User: An arginine sits just after a proline, a glycine and an alanine in a loop of the target, the UPF0235 protein E3J72_14100 from a Planctomycetota bacterium. An 88-residue minibinder is designed against the site around it.

Target, possibly one domain of the protein: MLEIRDSGRGIIIPVRATPGARRNAVLGLHGGRLKISVCAAPEGGKANKAVAGVLAKALRVRRSQVKLVTGETNRNKTFRVTGLTRDEIEARLNSL

Starting binder: GEEEEYDEEENEEFFRENLRYIRRARRMLERGFSFEETTERLMREASSPDMAYWIYNVVEALQEGDEDLLADLDEFDEEERAEEEEYY

Predicted complex (target, then binder):
Amino acid sequence: MLEIRDSGRGIIIPVRATPGARRNAVLGLHGGRLKISVCAAPEGGKANKAVAGVLAKALRVRRSQVKLVTGETNRNKTFRVTGLTRDEIEARLNSL
Amino acid sequence: GEEEEYDEEENEEFFRENLRYIRRARRMLERGFSFEETTERLMREASSPDMAYWIYNVVEALQEGDEDLLADLDEFDEEERAEEEEYY
């Protein structure tokens, strides 16, 4: 089960990133984290931006509503999403 | 958007250009090199600190047996073999 939480300033979504993949995609759940693959270059924060973009697209929100909170260089990352409730996030991710 | 479309093309090119690191990491781990030995060898070739972190994380994913990454590698290797046979 995805371990999301309400931080008061948005919903925190735990992610496990898979680098070196052929495509950017939501792959499912892994150990309470949303597994997201990325093939983006790491320089200039492109990999992190790609992960945020995949998450924004999956949630049907604007990119500006998704911000990296922890894990800049770590595969275990957390993102804060604004503009949706916890229930809305769960519903949208479960409909993938 | 336009940024997402641009990133997809650039991302595919990055994947192809750096597949050699992923393959080498996999081969080293299969031959019994430790995580540390594999990362130390490959990260030495990194062109930047960001690339070094990328290599480290790829080796970690391979070491833990990330099935999606391994499937991607197997699929690409099969495609490359088929192309080589067709070419020759």

How does the binder meet that arginine?

Expert: Its first and fourth helices both reach it, at target position Arg22. The third helix runs past the target's Pro42, Pro19 and Arg75. All structures and outcomes here are computed, and none comes from an experiment. Each variant is compared with the template, the best design so far, which is initially the starting binder.

User: In the fourth helix, Asp68 touches the target's Leu27 and pairs with Lys35, while Asp72 lies against Arg22 and hydrogen-bonds to its backbone. What does D68Y+D72W do?

Expert: It is predicted to bind about as well, so the template stays. Tyr68 keeps Leu27 but loses the salt bridge. Trp72 covers the target's Gly20, Ala21 and Arg22 and bonds to the Gly20 backbone, while the binder's Ile22 loses touch with Gly20. Gains and losses may cancel.

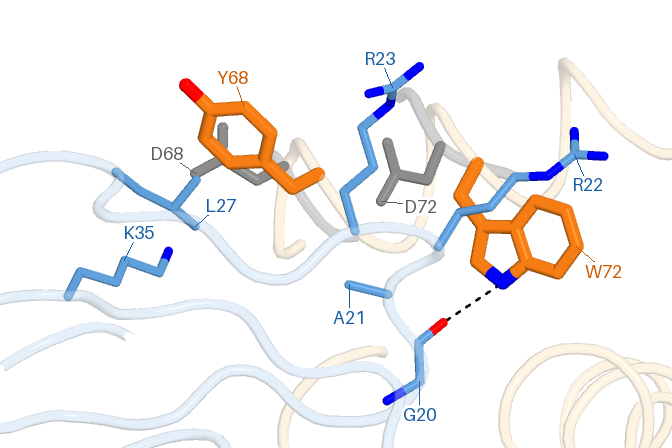
D68Y+D72W near the target's Gly20, Arg22, Leu27 and Lys35, with old side chains gray, new ones orange and target residues blue. Here and below, any dashes link polar atoms that lie close in one sampled model; the description keeps to bonds found in a majority of the models.

User: Glu60, in the third helix, forms a salt bridge with the target's Arg75. What about E60Q?

Expert: Predicted binding is essentially unchanged. Gln60 only grazes Arg16 and Arg75, so this charge appears dispensable, perhaps because the binder's Glu64 and Asp66 also pair with Arg75.

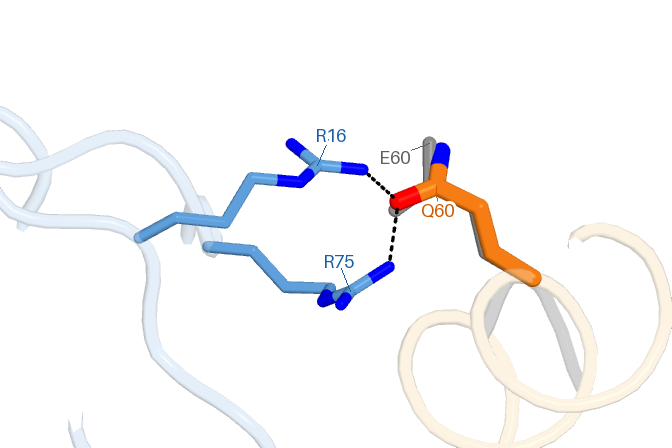
E60Q beside the target's Arg16 and Arg75.

User: D68S+E79D changes the aspartate by Leu27 and Lys35, and shortens a fourth-helix glutamate that pairs with Arg22. How does it fare?

Expert: It comes out level with the template in the predictions. Ser68 still touches Leu27, but both salt bridges go, and Asp79 has no lasting partner. Elsewhere, the binder's Asn57 settles against Pro19 and Asp66 against Thr18. Either those contacts compensate or the lost bridges contribute little.

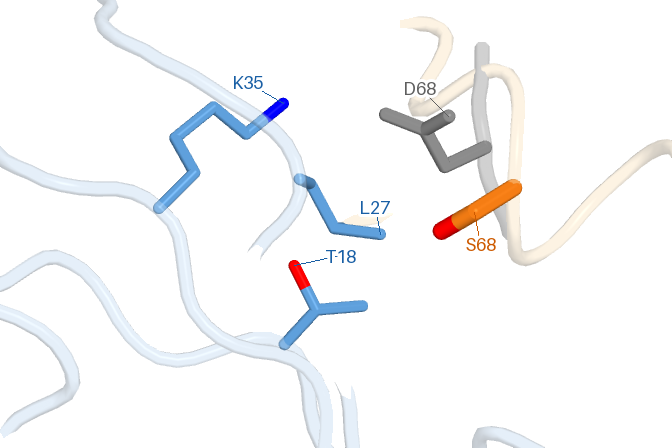
D68S with the target's Thr18, Leu27 and Lys35.

User: The binder's Glu75, in the same helix, also pairs with Arg22. And E75Q?

Expert: No real change in binding is predicted. The neutral glutamine merely brushes Arg22. With Glu79 still nearby, that arginine can probably spare one acidic partner.

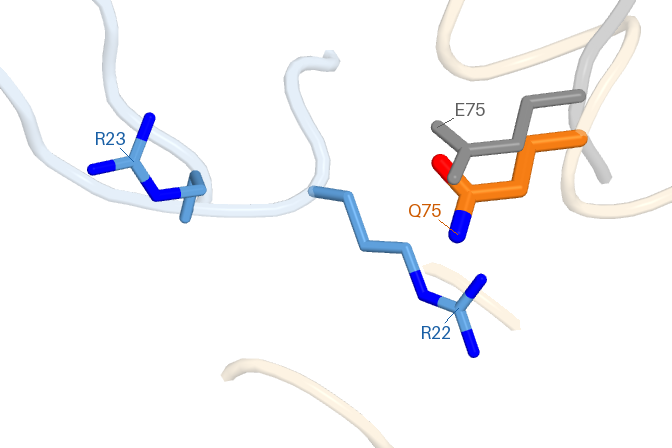
E75Q next to the target's Arg22 and Arg23.

User: What if Glu60, with its bridge to Arg75, is replaced through E60T?

Expert: That variant is predicted to bind worse, and its position on the target is too uncertain to read contacts from. Since glutamine is tolerated, losing the charge is unlikely to be the whole reason. Threonine is shorter and branches near the backbone, which may suit this helix poorly.

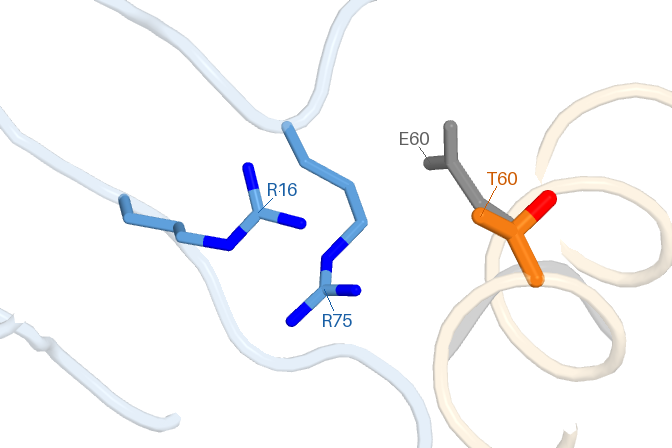
E60T with the target's Arg16 and Arg75.

User: The binder's Ile22, in the first helix, rests on Gly20, and Val58, in the third, rests on Pro19. What comes of I22Y+V58N?

Expert: Worse binding is predicted, with no dependable placement. Glycine and proline offer a close, largely nonpolar surface. Tyrosine may crowd it, or asparagine may bury a polar group without a partner, but the two effects cannot be separated.

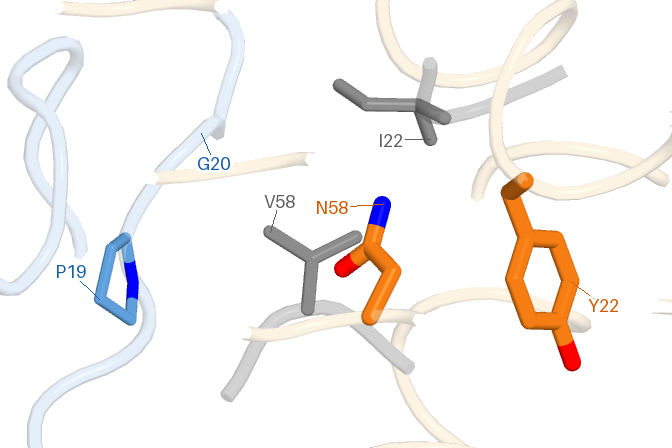
I22Y+V58N at the target's Pro19 and Gly20.

User: In the third helix, Ala61 just reaches Arg75, and Glu64 bridges to both Arg16 and Arg75. How about A61I+E64D?

Expert: The pair is predicted to bind worse, and the complex is left unresolved. Aspartate keeps the charge but may be too short to reach both arginines, while isoleucine may be too bulky for the space around alanine. Either could be responsible.

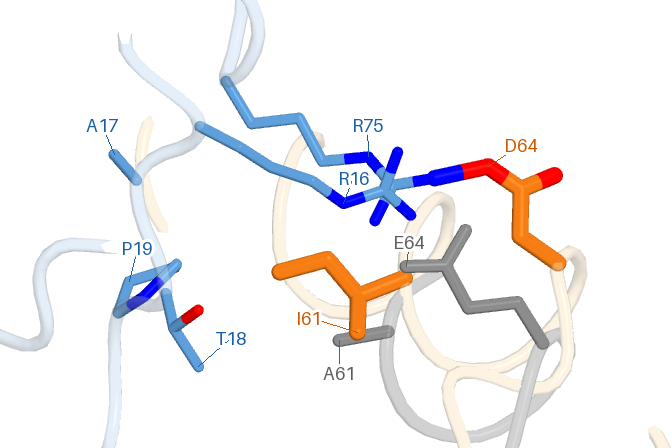
A61I+E64D near the target's Arg16, Thr18, Pro19 and Arg75.

User: Met51, early in the third helix, lies against the target's Pro42 and Glu43. What happens with M51E?

Expert: The prediction is a tie with the template. Glu51 keeps Pro42 and lets go of Glu43. Its carbon stem can presumably lie on the proline while the charge avoids the target's acid.

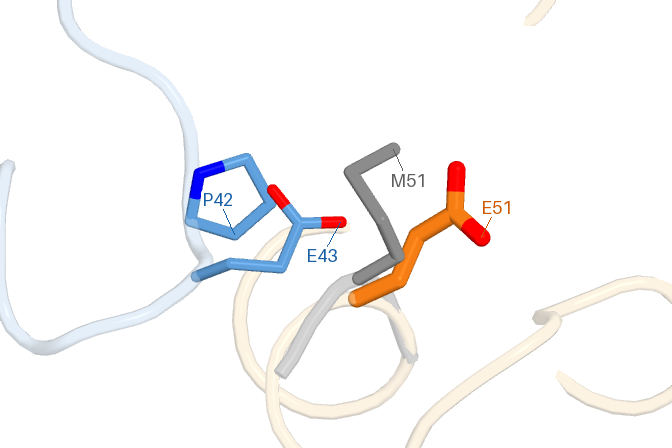
M51E beside the target's Pro42 and Glu43.

User: Asp66, in the loop between the third and fourth helices, hydrogen-bonds to Thr18 and pairs with Lys35 and Arg75. What does D66I give?

Expert: It is predicted to bind worse, and no reliable arrangement emerges. Isoleucine can neither accept the hydrogen bond nor balance the positive charges. As the only replacement in this variant, it suggests that the aspartate is an anchor, though it may also shape the binder's loop.

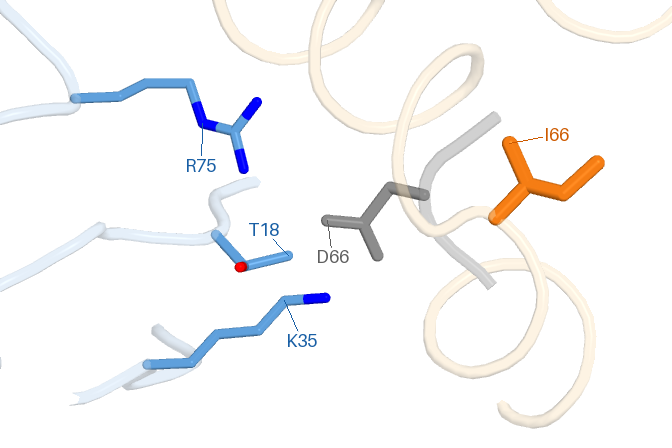
D66I among the target's Thr18, Lys35 and Arg75.

User: Nearby is Asp68, with its Leu27 contact and Lys35 bridge. What about D68N alone?

Expert: Binding is expected to stay much the same. Asn68 holds on to Leu27 without the salt bridge, as tyrosine and serine do. The charge here looks optional, possibly because Asp66 already serves Lys35.

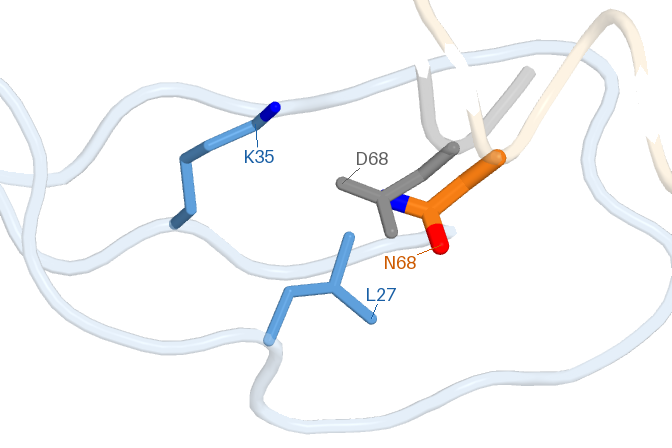
D68N by the target's Leu27 and Lys35.

User: E64K+D66M replaces both the glutamate bridging Arg16 and Arg75 and the aspartate meeting Thr18, Lys35 and Arg75. What is the result?

Expert: It is predicted to bind far worse, with no trustworthy docking. Two negative charges leave a strongly basic patch and a positive one arrives, so repulsion probably adds to the lost pairing. The share of each replacement is unknown.

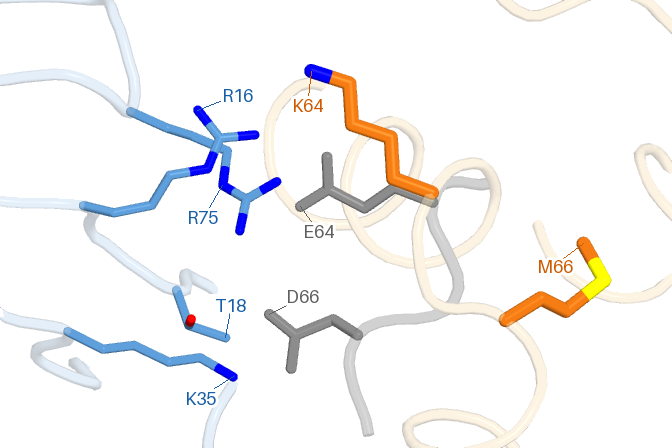
E64K+D66M laid onto the template's pose, with the target's Arg16, Thr18, Lys35 and Arg75.

User: Asp50, in the third helix, touches Pro42 and Glu43, while Leu70, in the fourth, has no regular target contact. And D50G+L70I?

Expert: Predicted binding hardly moves. Gly50 only skims Pro42, and Ile70 stays out of the interface. The aspartate's packing seems to add little in this template, perhaps because it puts one acid beside another.

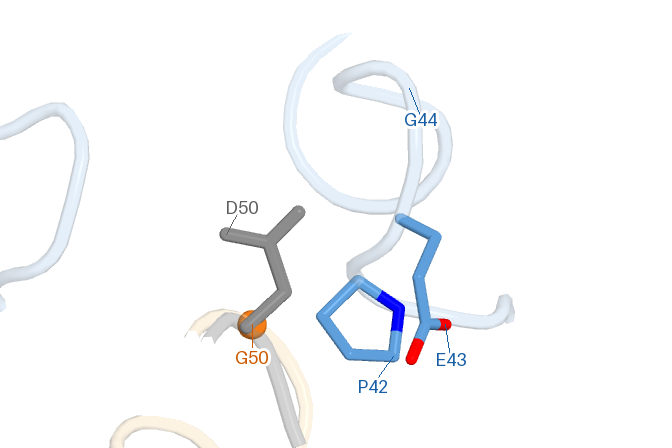
D50G near the target's Pro42, Glu43 and Gly44.

User: Phe15, in the first helix, covers Gly20, Ala21 and Arg22, and Val58 sits on Pro19. How does F15E+V58Q do?

Expert: Far worse binding is predicted, and the binder finds no clear seat. Both replacements put polar groups where nonpolar ones cover the target's loop, which likely costs more than a glutamate could gain from Arg22. Both variants with a polar residue at position 58 suffer, but each carries a second change.

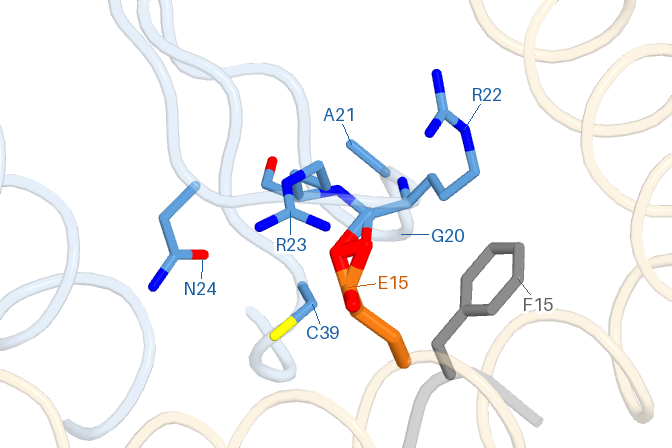
F15E with the target's Gly20, Ala21, Arg22 and neighboring residues.

User: Glu12, in the first helix, makes only glancing contact with Arg22. What about reversing its charge with E12K?

Expert: It is predicted to bind comparably. Lys12 makes no steady contact, so it can probably point into solvent. The starting binder remains the template.

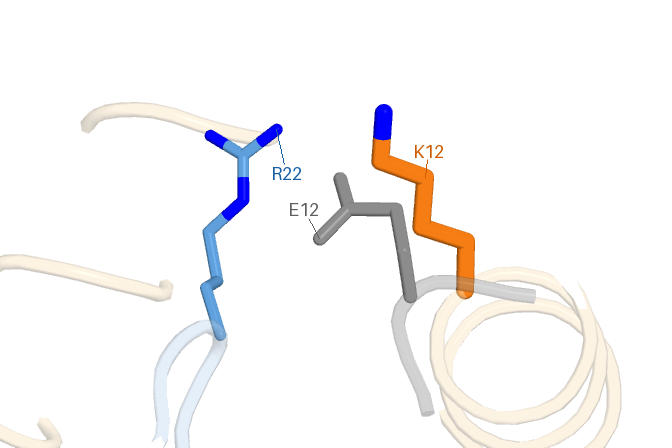
E12K near the target's Arg22.

User: Phe76, in the fourth helix, leans on Arg22. What does F76L do?

Expert: This variant is predicted to bind better and becomes the template. Leu76 leans on the same arginine, so the contacts do not explain the gain. A smaller aliphatic group may simply fit better along the arginine's carbon chain.

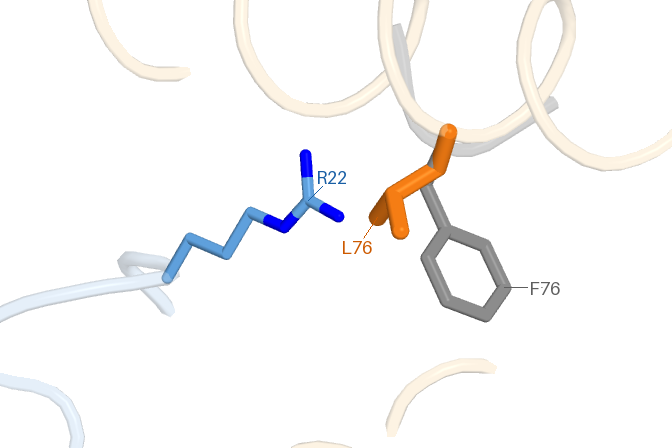
F76L against the target's Arg22.

User: In the first helix, Phe14 lies on Ala40, Ala41 and Pro42, and Phe15 on Gly20, Ala21 and Arg22. What happens when F14I+F15Y is added?

Expert: It is predicted to bind far better, and both replacements join Leu76 in the template. Ile14 now sits on Cys39 and Ala40, and Tyr15 on Ala21 and Arg22. The binder's Glu12 gains a salt bridge to Arg22, while Asn18 and Asp50 hydrogen-bond to the backbones of Ala40 and Gly44. In exchange, its Glu10 loses a bridge to Lys46, Asn11 its contact with Ala40, and Ser48 its bond to Glu43.

The smaller isoleucine may let the helix settle differently while tyrosine keeps a ring on the loop, but neither can be credited alone.

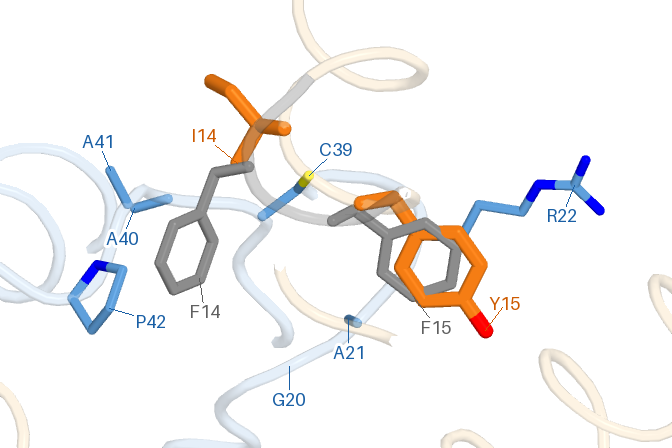
F14I+F15Y with the target's Gly20 to Arg22 and Cys39 to Pro42.

User: In this template, the loop residue Ser48 only just meets Pro42, and Glu64 still bridges Arg16 and Arg75. What about S48V+E64L?

Expert: It is predicted to bind far worse, with no convincing placement, and is not kept. Leucine cannot pair with the arginines, which seems the likelier cause, although valine could disturb the binder's loop. Every variant that replaces Glu64 does worse, though always alongside another replacement.

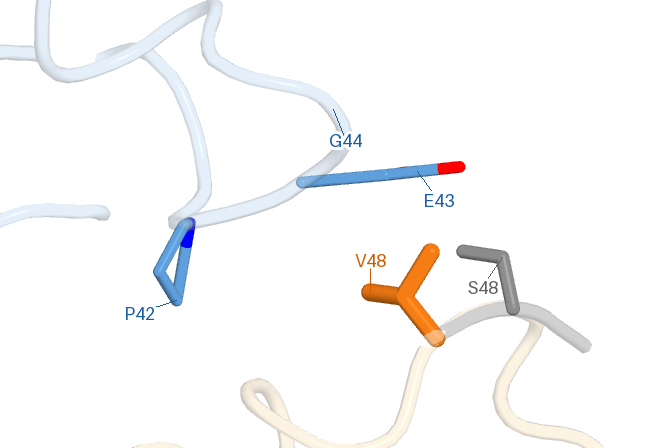
S48V near the target's Pro42, Glu43 and Gly44.

User: Which design is best overall?

Expert: The starting binder with F14I+F15Y+F76L, which is predicted to bind far better than the start and has a confidently modelled interface.

Its sequence: GEEEEYDEEENEEIYRENLRYIRRARRMLERGFSFEETTERLMREASSPDMAYWIYNVVEALQEGDEDLLADLDELDEEERAEEEEYY

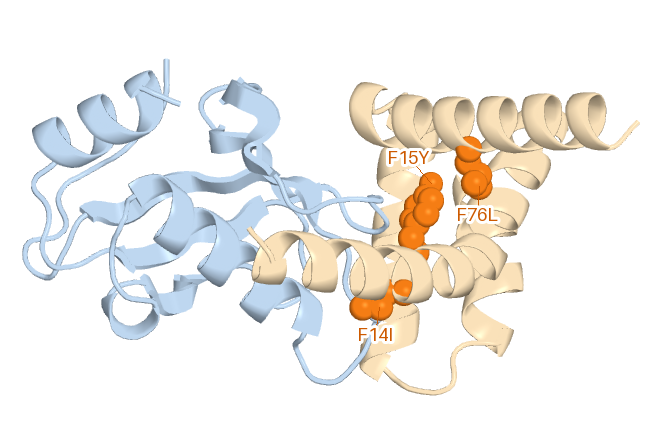
The whole final complex, with the target pale blue, the binder pale orange and the side chains that differ from the start as orange spheres.

User: What does this target want from a binder?

Expert: The predictions favor acids facing the target's Arg16, Lys35 and Arg75. The binder's Asp66, which also bonds to Thr18, has the most direct support, and Glu64 appears to matter too, with the reach of a glutamate. Nonpolar or positive side chains there are best avoided. Position 60 accepts glutamate or glutamine, but threonine is disfavored.

Along the target's loop from Pro19 to Arg22, they favor mostly nonpolar cover: valine at binder position 58, isoleucine at 22, an aromatic ring at 15 and leucine rather than phenylalanine at 76. Tyr15 does best together with Ile14, which lies on Cys39 and Ala40. Variants that make position 58 polar, while also enlarging 22 or charging 15, fare poorly.

The salt bridges from binder positions 68, 75 and 79 each look expendable, and positions 12, 50 and 51 tolerate change in the starting design, though 12 and 50 gain polar contacts in the final one. Overall, the predictions favor keeping the acidic pair at 64 and 66 and refining the fit of the side chains that cover the target's loops.